# Changing a minibinder against dihydrodipicolinate reductase

The target is dihydrodipicolinate reductase from Thalassobacter.

Target sequence: MELNENDHLILNADGSLSGEFGGAVTRGTWVVRDGFWCRELSAGPRGPSPEDCQLWAQEGSSINVTRDQGRGGSFVYEIS

Starting binder: QLQFSFEGFNSEDVEDVMDFIIGLGSLILDELIENGEEVEQIEFNFNFKHFDFENEKAARRMEEFQKIMQKAIEALKKKKQ

A model of the two together, with the target as the first chain:
């Protein structure tokens, strides 16, 4: 599976999402609920993915994302 | 033309980048809607086109998003293997 210049993602105000990511059809929903950002995929680069509500926290130029309502694995990206 | 291969990535790395892109875009969209902006969707292409907004706040957030998207794509390109 390869990313290429034709990959794209569309996020809609109604909470739907669609497109292609990693060359795979990607479809699902998102919602902000109870202080978490939540998403569920009916299709994606690793197949369907159940709802995952994530805690998003910004500290300076870093954003820390923790899965499973803040109890799961985490990852961090820098923004500038 | 630059291409990425997922044979060199584990699924968590790909899902982390995907969730970061979708989540950041969703949170920006949610904030714009809460502030009464007329925004129905945000579209991302990995060629990164700047989207101009009439609202200075929205335009600044979109610029920040595109910088973050570019960094995420560069990270994926560097993990090409």
């Amino acid at each position: 599976m390869e990313l290429n210049e034709n990959d794209h993602l569309i996020l809609n105000a109604d909470g739907s999402l669609s497109g292609e990511f990693g060359g795979a059809v990607t479809r699902g929903t998102w919602v902000v609920r109870d202080g978490f950002w939540c998403r569920e995929l009916s299709a994606g680069p690793r197949g369907p993915s159940p709802e995952d509500c994530q805690l998003w926290a910004q500290e300076g130029s870093s954003i820390n994302v923790t899965r499973d309502q803040g109890r799961g694995g985490s990852f961090v990206y820098e923004i500038s | 033309q630059l291409q990425f291969s997922f044979e060199g990535f584990n699924s968590e790395d790909v899902e982390d980048v995907m969730d970061f892109i979708i989540g950041l875009g969703s949170l920006i969209l949610d904030e714009l809607i809460e502030n009464g902006e007329e925004v129905e969707q945000i579209e991302f292409n990995f060629n990164f086109k700047h989207f101009d907004f009439e609202n200075e706040k929205a335009a600044r957030r979109m610029e920040e998003f595109q910088k973050i998207m570019q960094k995420a794509i560069e990270a994926l390109k560097k993990k090409k293997q």

All structures and binding outcomes here are computed predictions, not measurements.

## Candidate 1: D16->G and L29->F

In the binder's first helix, D16 forms a salt bridge with target R67 and touches F75, while L29 rests against target L11, N12, A13 and W30. The variant is predicted to be a badly compromised binder, with no reliable pose. Glycine may both cost the bridge and loosen the helix. Only improvements carry forward, so the starting design remains the baseline.

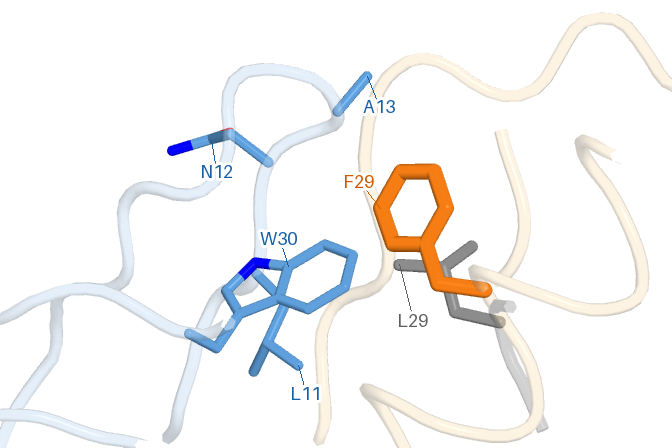
L29->F beside target L11, N12, A13 and W30, with the old side chain gray, the new one orange and target residues blue. Each close-up shows one of several predicted models, with close polar atoms joined by dashes; some don't hold up in repeat predictions, and the text doesn't count them.

## Candidate 2: D19->E and Q41->M

Binder D19 makes salt bridges to target R39 and R67 and hydrogen-bonds to Q54. Q41, on the binder's first strand, contacts target I10 and N12. Against the baseline, the prediction is far worse. The pose shifts, E19 loses the R67 bridge, and M41 loses a hydrogen bond to N12. Glutamate keeps the charge, so its extra length may be the trouble.

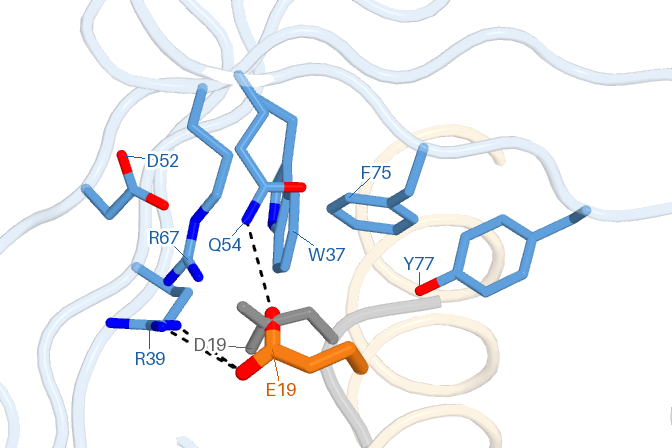
D19->E among target R39, D52, Q54 and R67.

## Candidate 3: Q41->W and I42->F

Binder Q41 touches target I10 and hydrogen-bonds to N12, while I42 pairs with target L11 through the backbone. As modelled, this binder performs like the baseline. W41 only leans on N12, but F42 keeps the pairing, which probably matters more than either side chain.

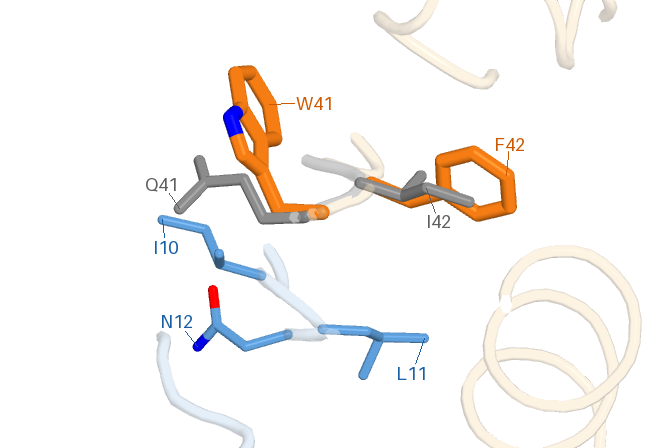
Q41->W and I42->F opposite target I10, L11 and N12.

## Candidate 4: F6->L and I21->L

Binder loop residue F6 touches target M1 and L3, and helix residue I21 touches target L9 and F21. The variant is predicted to be equivalent to the baseline. The leucines retain all those partners except L9, so similar hydrophobic side chains seem sufficient.

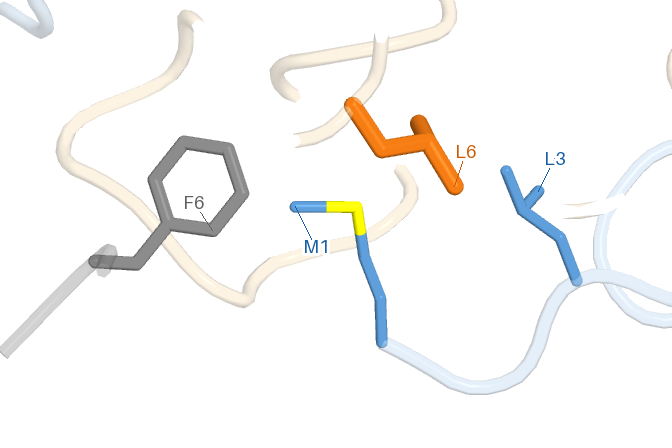
F6->L near target M1 and L3, with the old binder overlaid on the new pose.

## Candidate 5: F9->K and L29->F

Binder F9, in a loop, has no consistent partner, while L29 meets target L11, N12, A13 and W30. The computed result is worse than the baseline. K9 stays free and F29 keeps those neighbors, but binder F20, I33 and Q41 lose some packing. The bulkier ring may disturb how the helix sits.

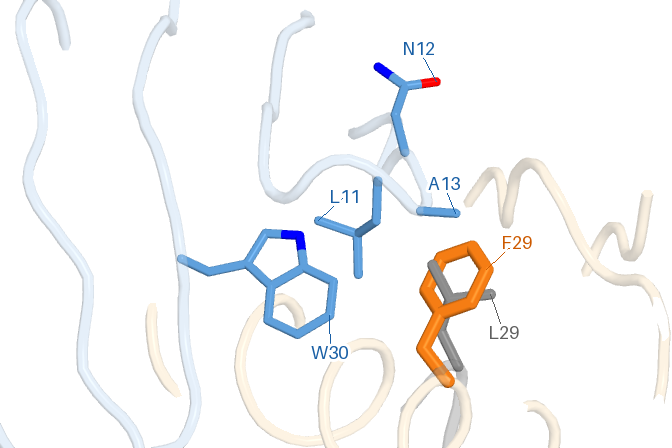
L29->F against target L11, N12, A13 and W30.

## Candidate 6: S11->L and F20->V

Binder loop residue S11 makes no lasting contact, whereas F20 nestles among target W56, I63, F75 and Y77. This binder is predicted to underperform the baseline. Both new residues touch F75 and Y77, but V20 misses W56 and I63. Valine is probably too small to span this hydrophobic patch.

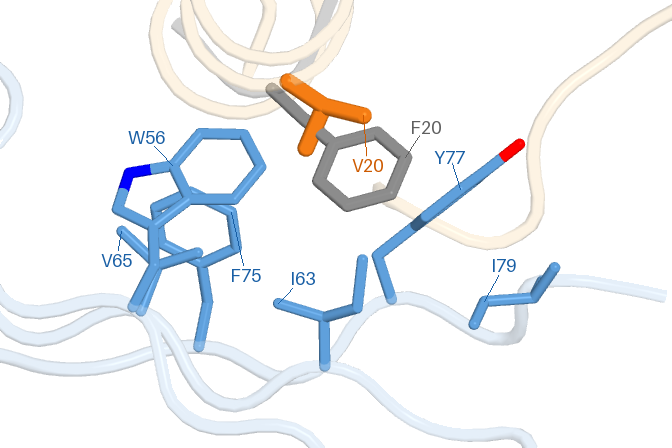
F20->V amid target W56, I63, F75 and Y77.

## Candidate 7: L24->V and N45->T

Binder helix residue L24 lies against target W56, and strand residue N45 grazes target D7 and H8. In the model, the variant is probably a compromised binder. Those contacts survive, but binder F20 loses target F75, and binder S26 its hydrogen bond to target W37. Beta-branched valine may suit the helix less well.

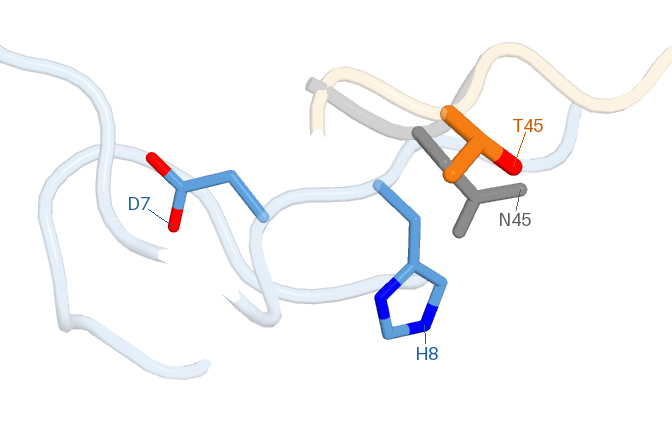
N45->T next to target D7 and H8.

## Candidate 8: V14->G and D19->L

Binder helix residue V14 touches target F21 and P45, and D19 engages target R39, R67 and Q54. Relative to the baseline, the prediction is far worse, with no dependable pose. Leucine cannot pair with arginines and glycine offers no side chain to pack, so either could be responsible.

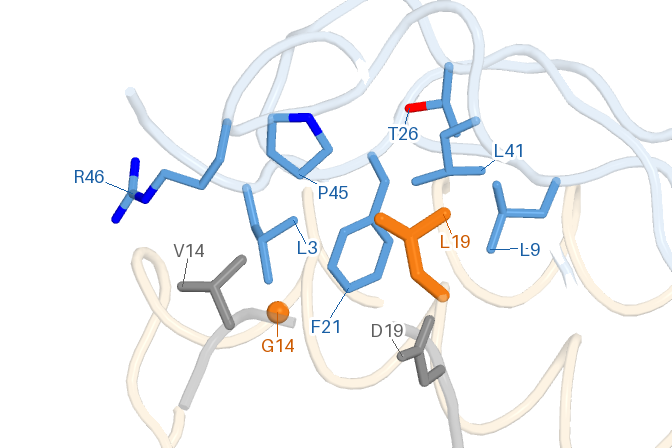
V14->G and D19->L overlaid on the earlier pose, with target F21, L41 and P45.

## Candidate 9: F4->Y and E40->P

In the binder's loops, F4 has no regular partner and E40 shares a backbone hydrogen bond with target A13. The modelled binder performs like the baseline. P40 loses that bond, and binder L29 also leaves A13, suggesting that this end of the strand pairing is dispensable.

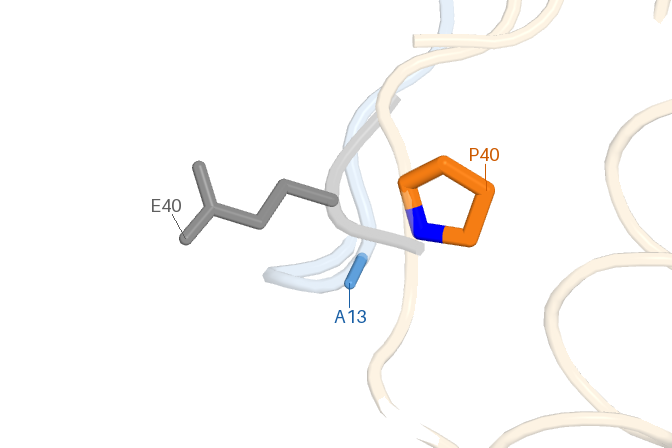
E40->P near target A13.

## Candidate 10: F4->Y and E7->H

Neither of these binder loop residues steadily touches the target. The variant is predicted to behave like the baseline. Y4 and H7 stay unengaged too, which likely explains the indifference.

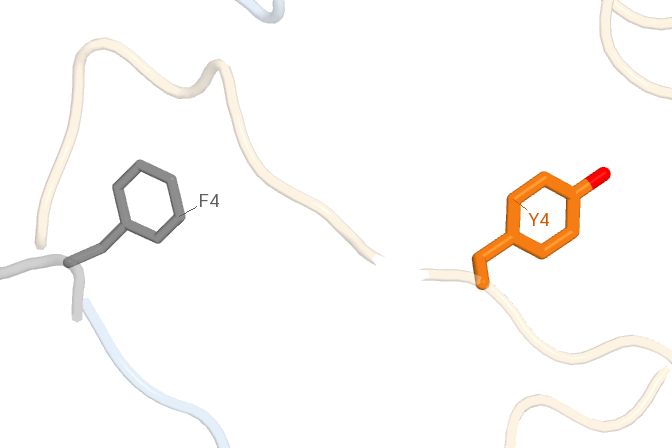
F4->Y, with the old binder overlaid on the new pose and no target residue near enough to draw.

## Candidate 11: Q1->S and F6->H

The binder's terminal Q1 is free, while F6 contacts target M1 and L3. Compared with the baseline, the prediction is about level. S1 stays free and H6 gives up both contacts, so that packing appears to contribute little.

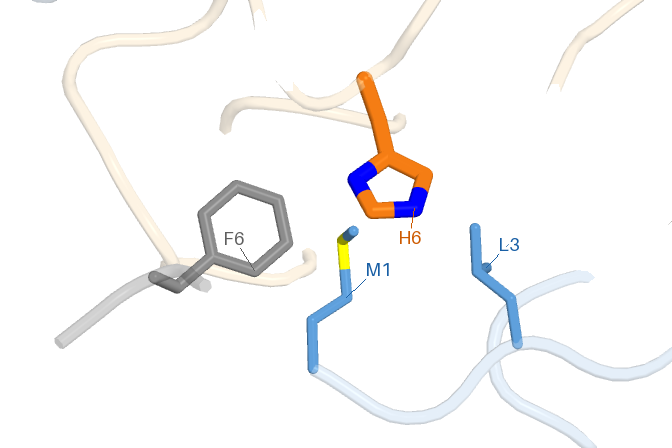
F6->H by target M1 and L3, with the old binder overlaid on the new pose.

## Candidate 12: F20->L and G23->I

Binder F20 covers target W56, I63, F75 and Y77, and G23, a helical turn later, brushes target W37 and W56. This binder is predicted to underperform the baseline severely, and no convincing pose emerges. Isoleucine may collide with the tryptophans, though losing the F20 ring could also hurt.

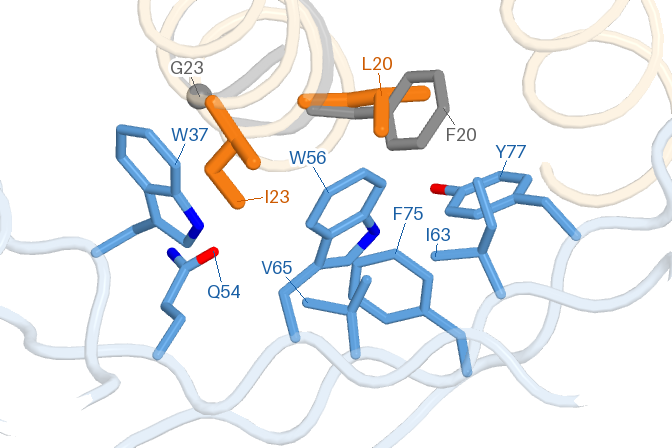
F20->L and G23->I with target W37, W56, I63 and Y77.

## Candidate 13: F44->M and F46->Y

Binder strand residue F44 pairs with target L9 and packs against L9 and L11, while loop residue F46 touches target D7 and F21. The variant models as equivalent to the baseline. M44 keeps the pairing but packs only against L11. Y46 adds target L3 and a backbone bond to D7, so gains and losses may cancel.

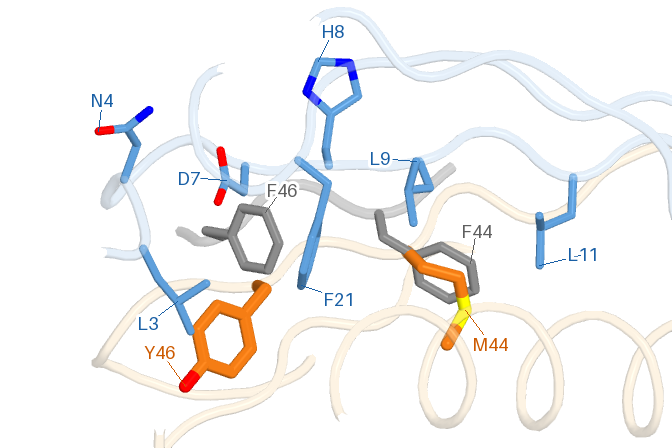
F44->M and F46->Y alongside target L3, D7, L9, L11 and F21.

## Candidate 14: E43->S and K80->R

Binder strand residue E43 touches target I10, and K80, in the second helix, has no settled contact. Against the baseline, the prediction is better, so both changes carry forward. S43 still touches I10, while R80 hydrogen-bonds to the target G35 backbone and lies against G35, F36 and L55. This new anchor is a plausible cause, but the two changes are not tested separately.

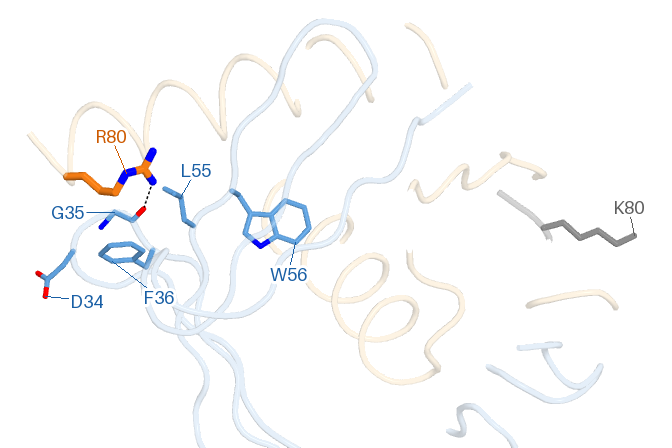
K80->R near target G35, F36 and L55, with the old binder overlaid on the new pose.

## Candidate 15: E40->L and F46->H

In the new baseline, binder E40 bonds to the target A13 backbone, and F46 touches target L3, D7, H8, L9 and F21. This binder is predicted to outperform the baseline and replaces it. L40 keeps its bond, while H46 touches L3 and hydrogen-bonds to the target N4 backbone. A polar ring may suit that loop, although L40 could contribute too.

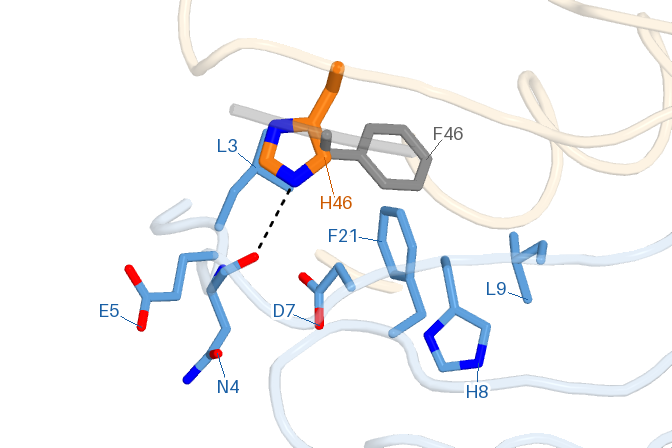
F46->H beside target L3, N4, D7 and F21.

## Candidate 16: E12->L and F44->P

Binder loop residue E12 skims target M1. Binder F44 pairs with target L9 and also touches D7, H8 and F21. The variant models as a severely compromised binder. L12 still skims M1, but P44 retains only D7. Proline lacks a backbone NH, and the broken strand pairing is the likely cause.

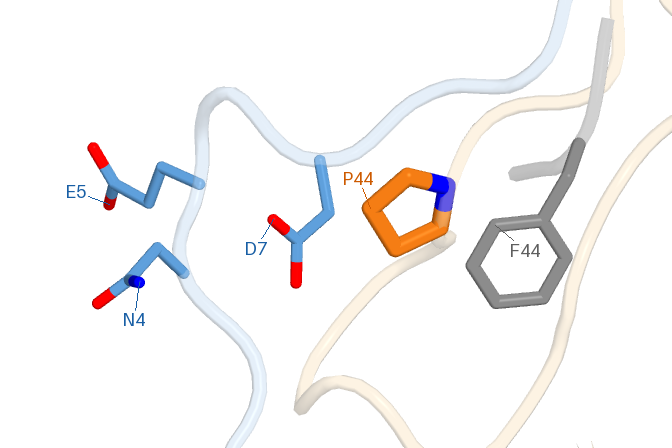
F44->P near target N4, E5 and D7, with the old binder overlaid on the new pose.

## Candidate 17: I42->V and D52->R

Binder I42 pairs with and packs against target L11, while the binder's own D52, on its second strand, has no stable target contact. The prediction is better than the baseline, and both changes are kept. V42 holds the same contacts and R52 stays free. Elsewhere, binder F9, L40 and M69 gain packing as F44 loses some, so the contacts offer no clear explanation.

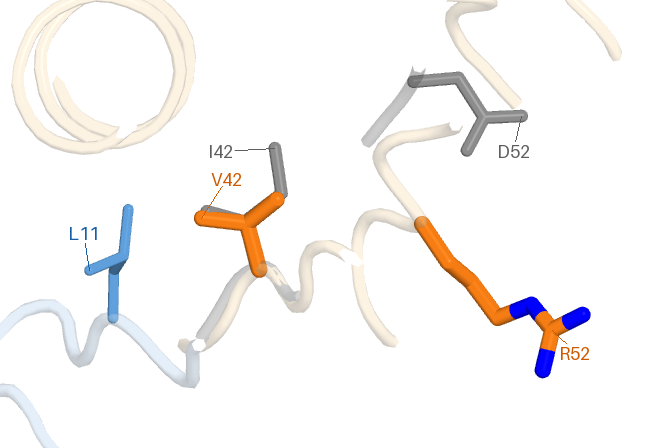
I42->V and D52->R, with target L11.

## Candidate 18: V14->L and D19->A

Binder V14 touches target M1, F21 and P45, and D19 links target R39, R67 and Q54. This binder is predicted to fall far below the baseline, with no trustworthy pose. Alanine cannot make those polar links, the likeliest problem, though L14 may also crowd its site.

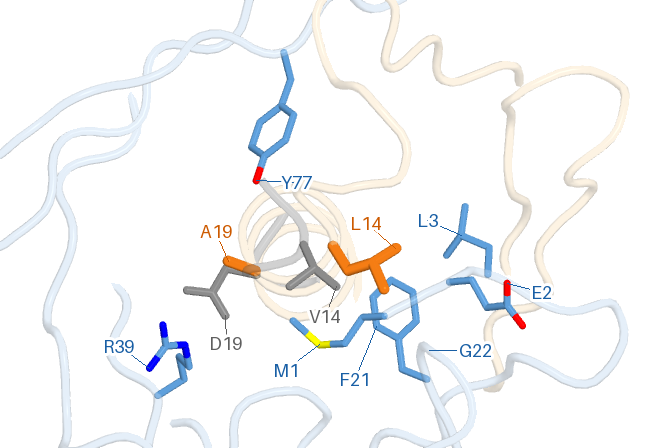
V14->L and D19->A with target M1, F21 and R39.

## Candidate 19: S43->D and Q70->D

Binder S43 lightly touches target L9 and I10, and Q70, in the second helix, rests on target Q58. The variant is predicted to be heavily compromised. D43 keeps its light contacts and D70 hydrogen-bonds to Q58, but binder L40 and V42 lose packing. Aspartate is a poor strand former and may unsettle the pairing, though the cause is uncertain.

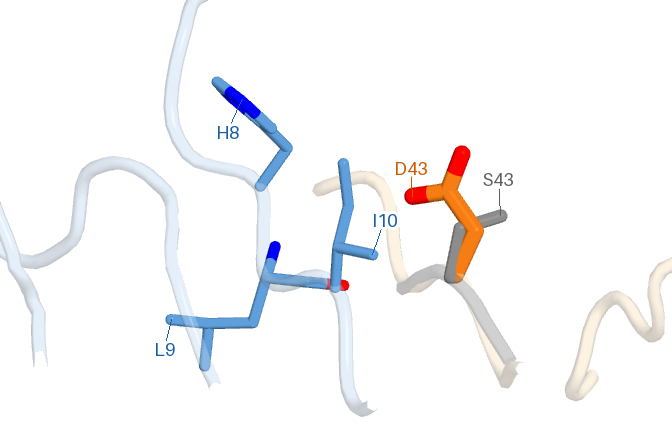
S43->D across from target H8, L9 and I10.

## What this target wants

The best design is candidate 17, predicted to be far better than the start. It carries E40->L, I42->V, E43->S, F46->H, D52->R and K80->R.

Final binder: QLQFSFEGFNSEDVEDVMDFIIGLGSLILDELIENGEEVLQVSFNHNFKHFRFENEKAARRMEEFQKIMQKAIEALKKKRQ

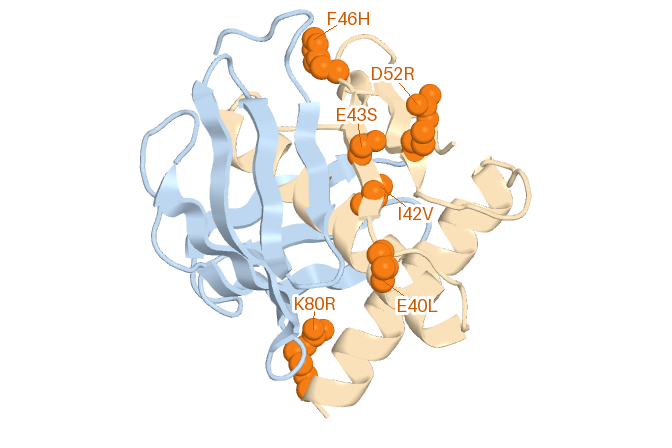
The whole final complex, with the target pale blue, the binder pale orange and side chains that differ from the start as orange spheres.

The predictions favor a first helix with aspartate at 19 between target R39 and R67, and an acid at 16 sharing R67. They also favor a large aromatic at binder position 20 reaching target W56 and I63, valine at 14, glycine at 23 and leucine at 29. All these preferences are inferred from paired changes.

Binder positions 42 and 44 are best kept paired with the backbone of target L11 and L9, with some freedom among hydrophobic side chains. At the edges, binder H46 and R80, which reach target loops, accompany predicted gains, while the changes at 1, 4, 6 and 7 make little difference.

On the binder, the predictions argue against replacing D19, even with glutamate, shrinking F20, adding bulk at 23, placing glycine at 14 or 16, and putting proline or possibly aspartate within the paired strand.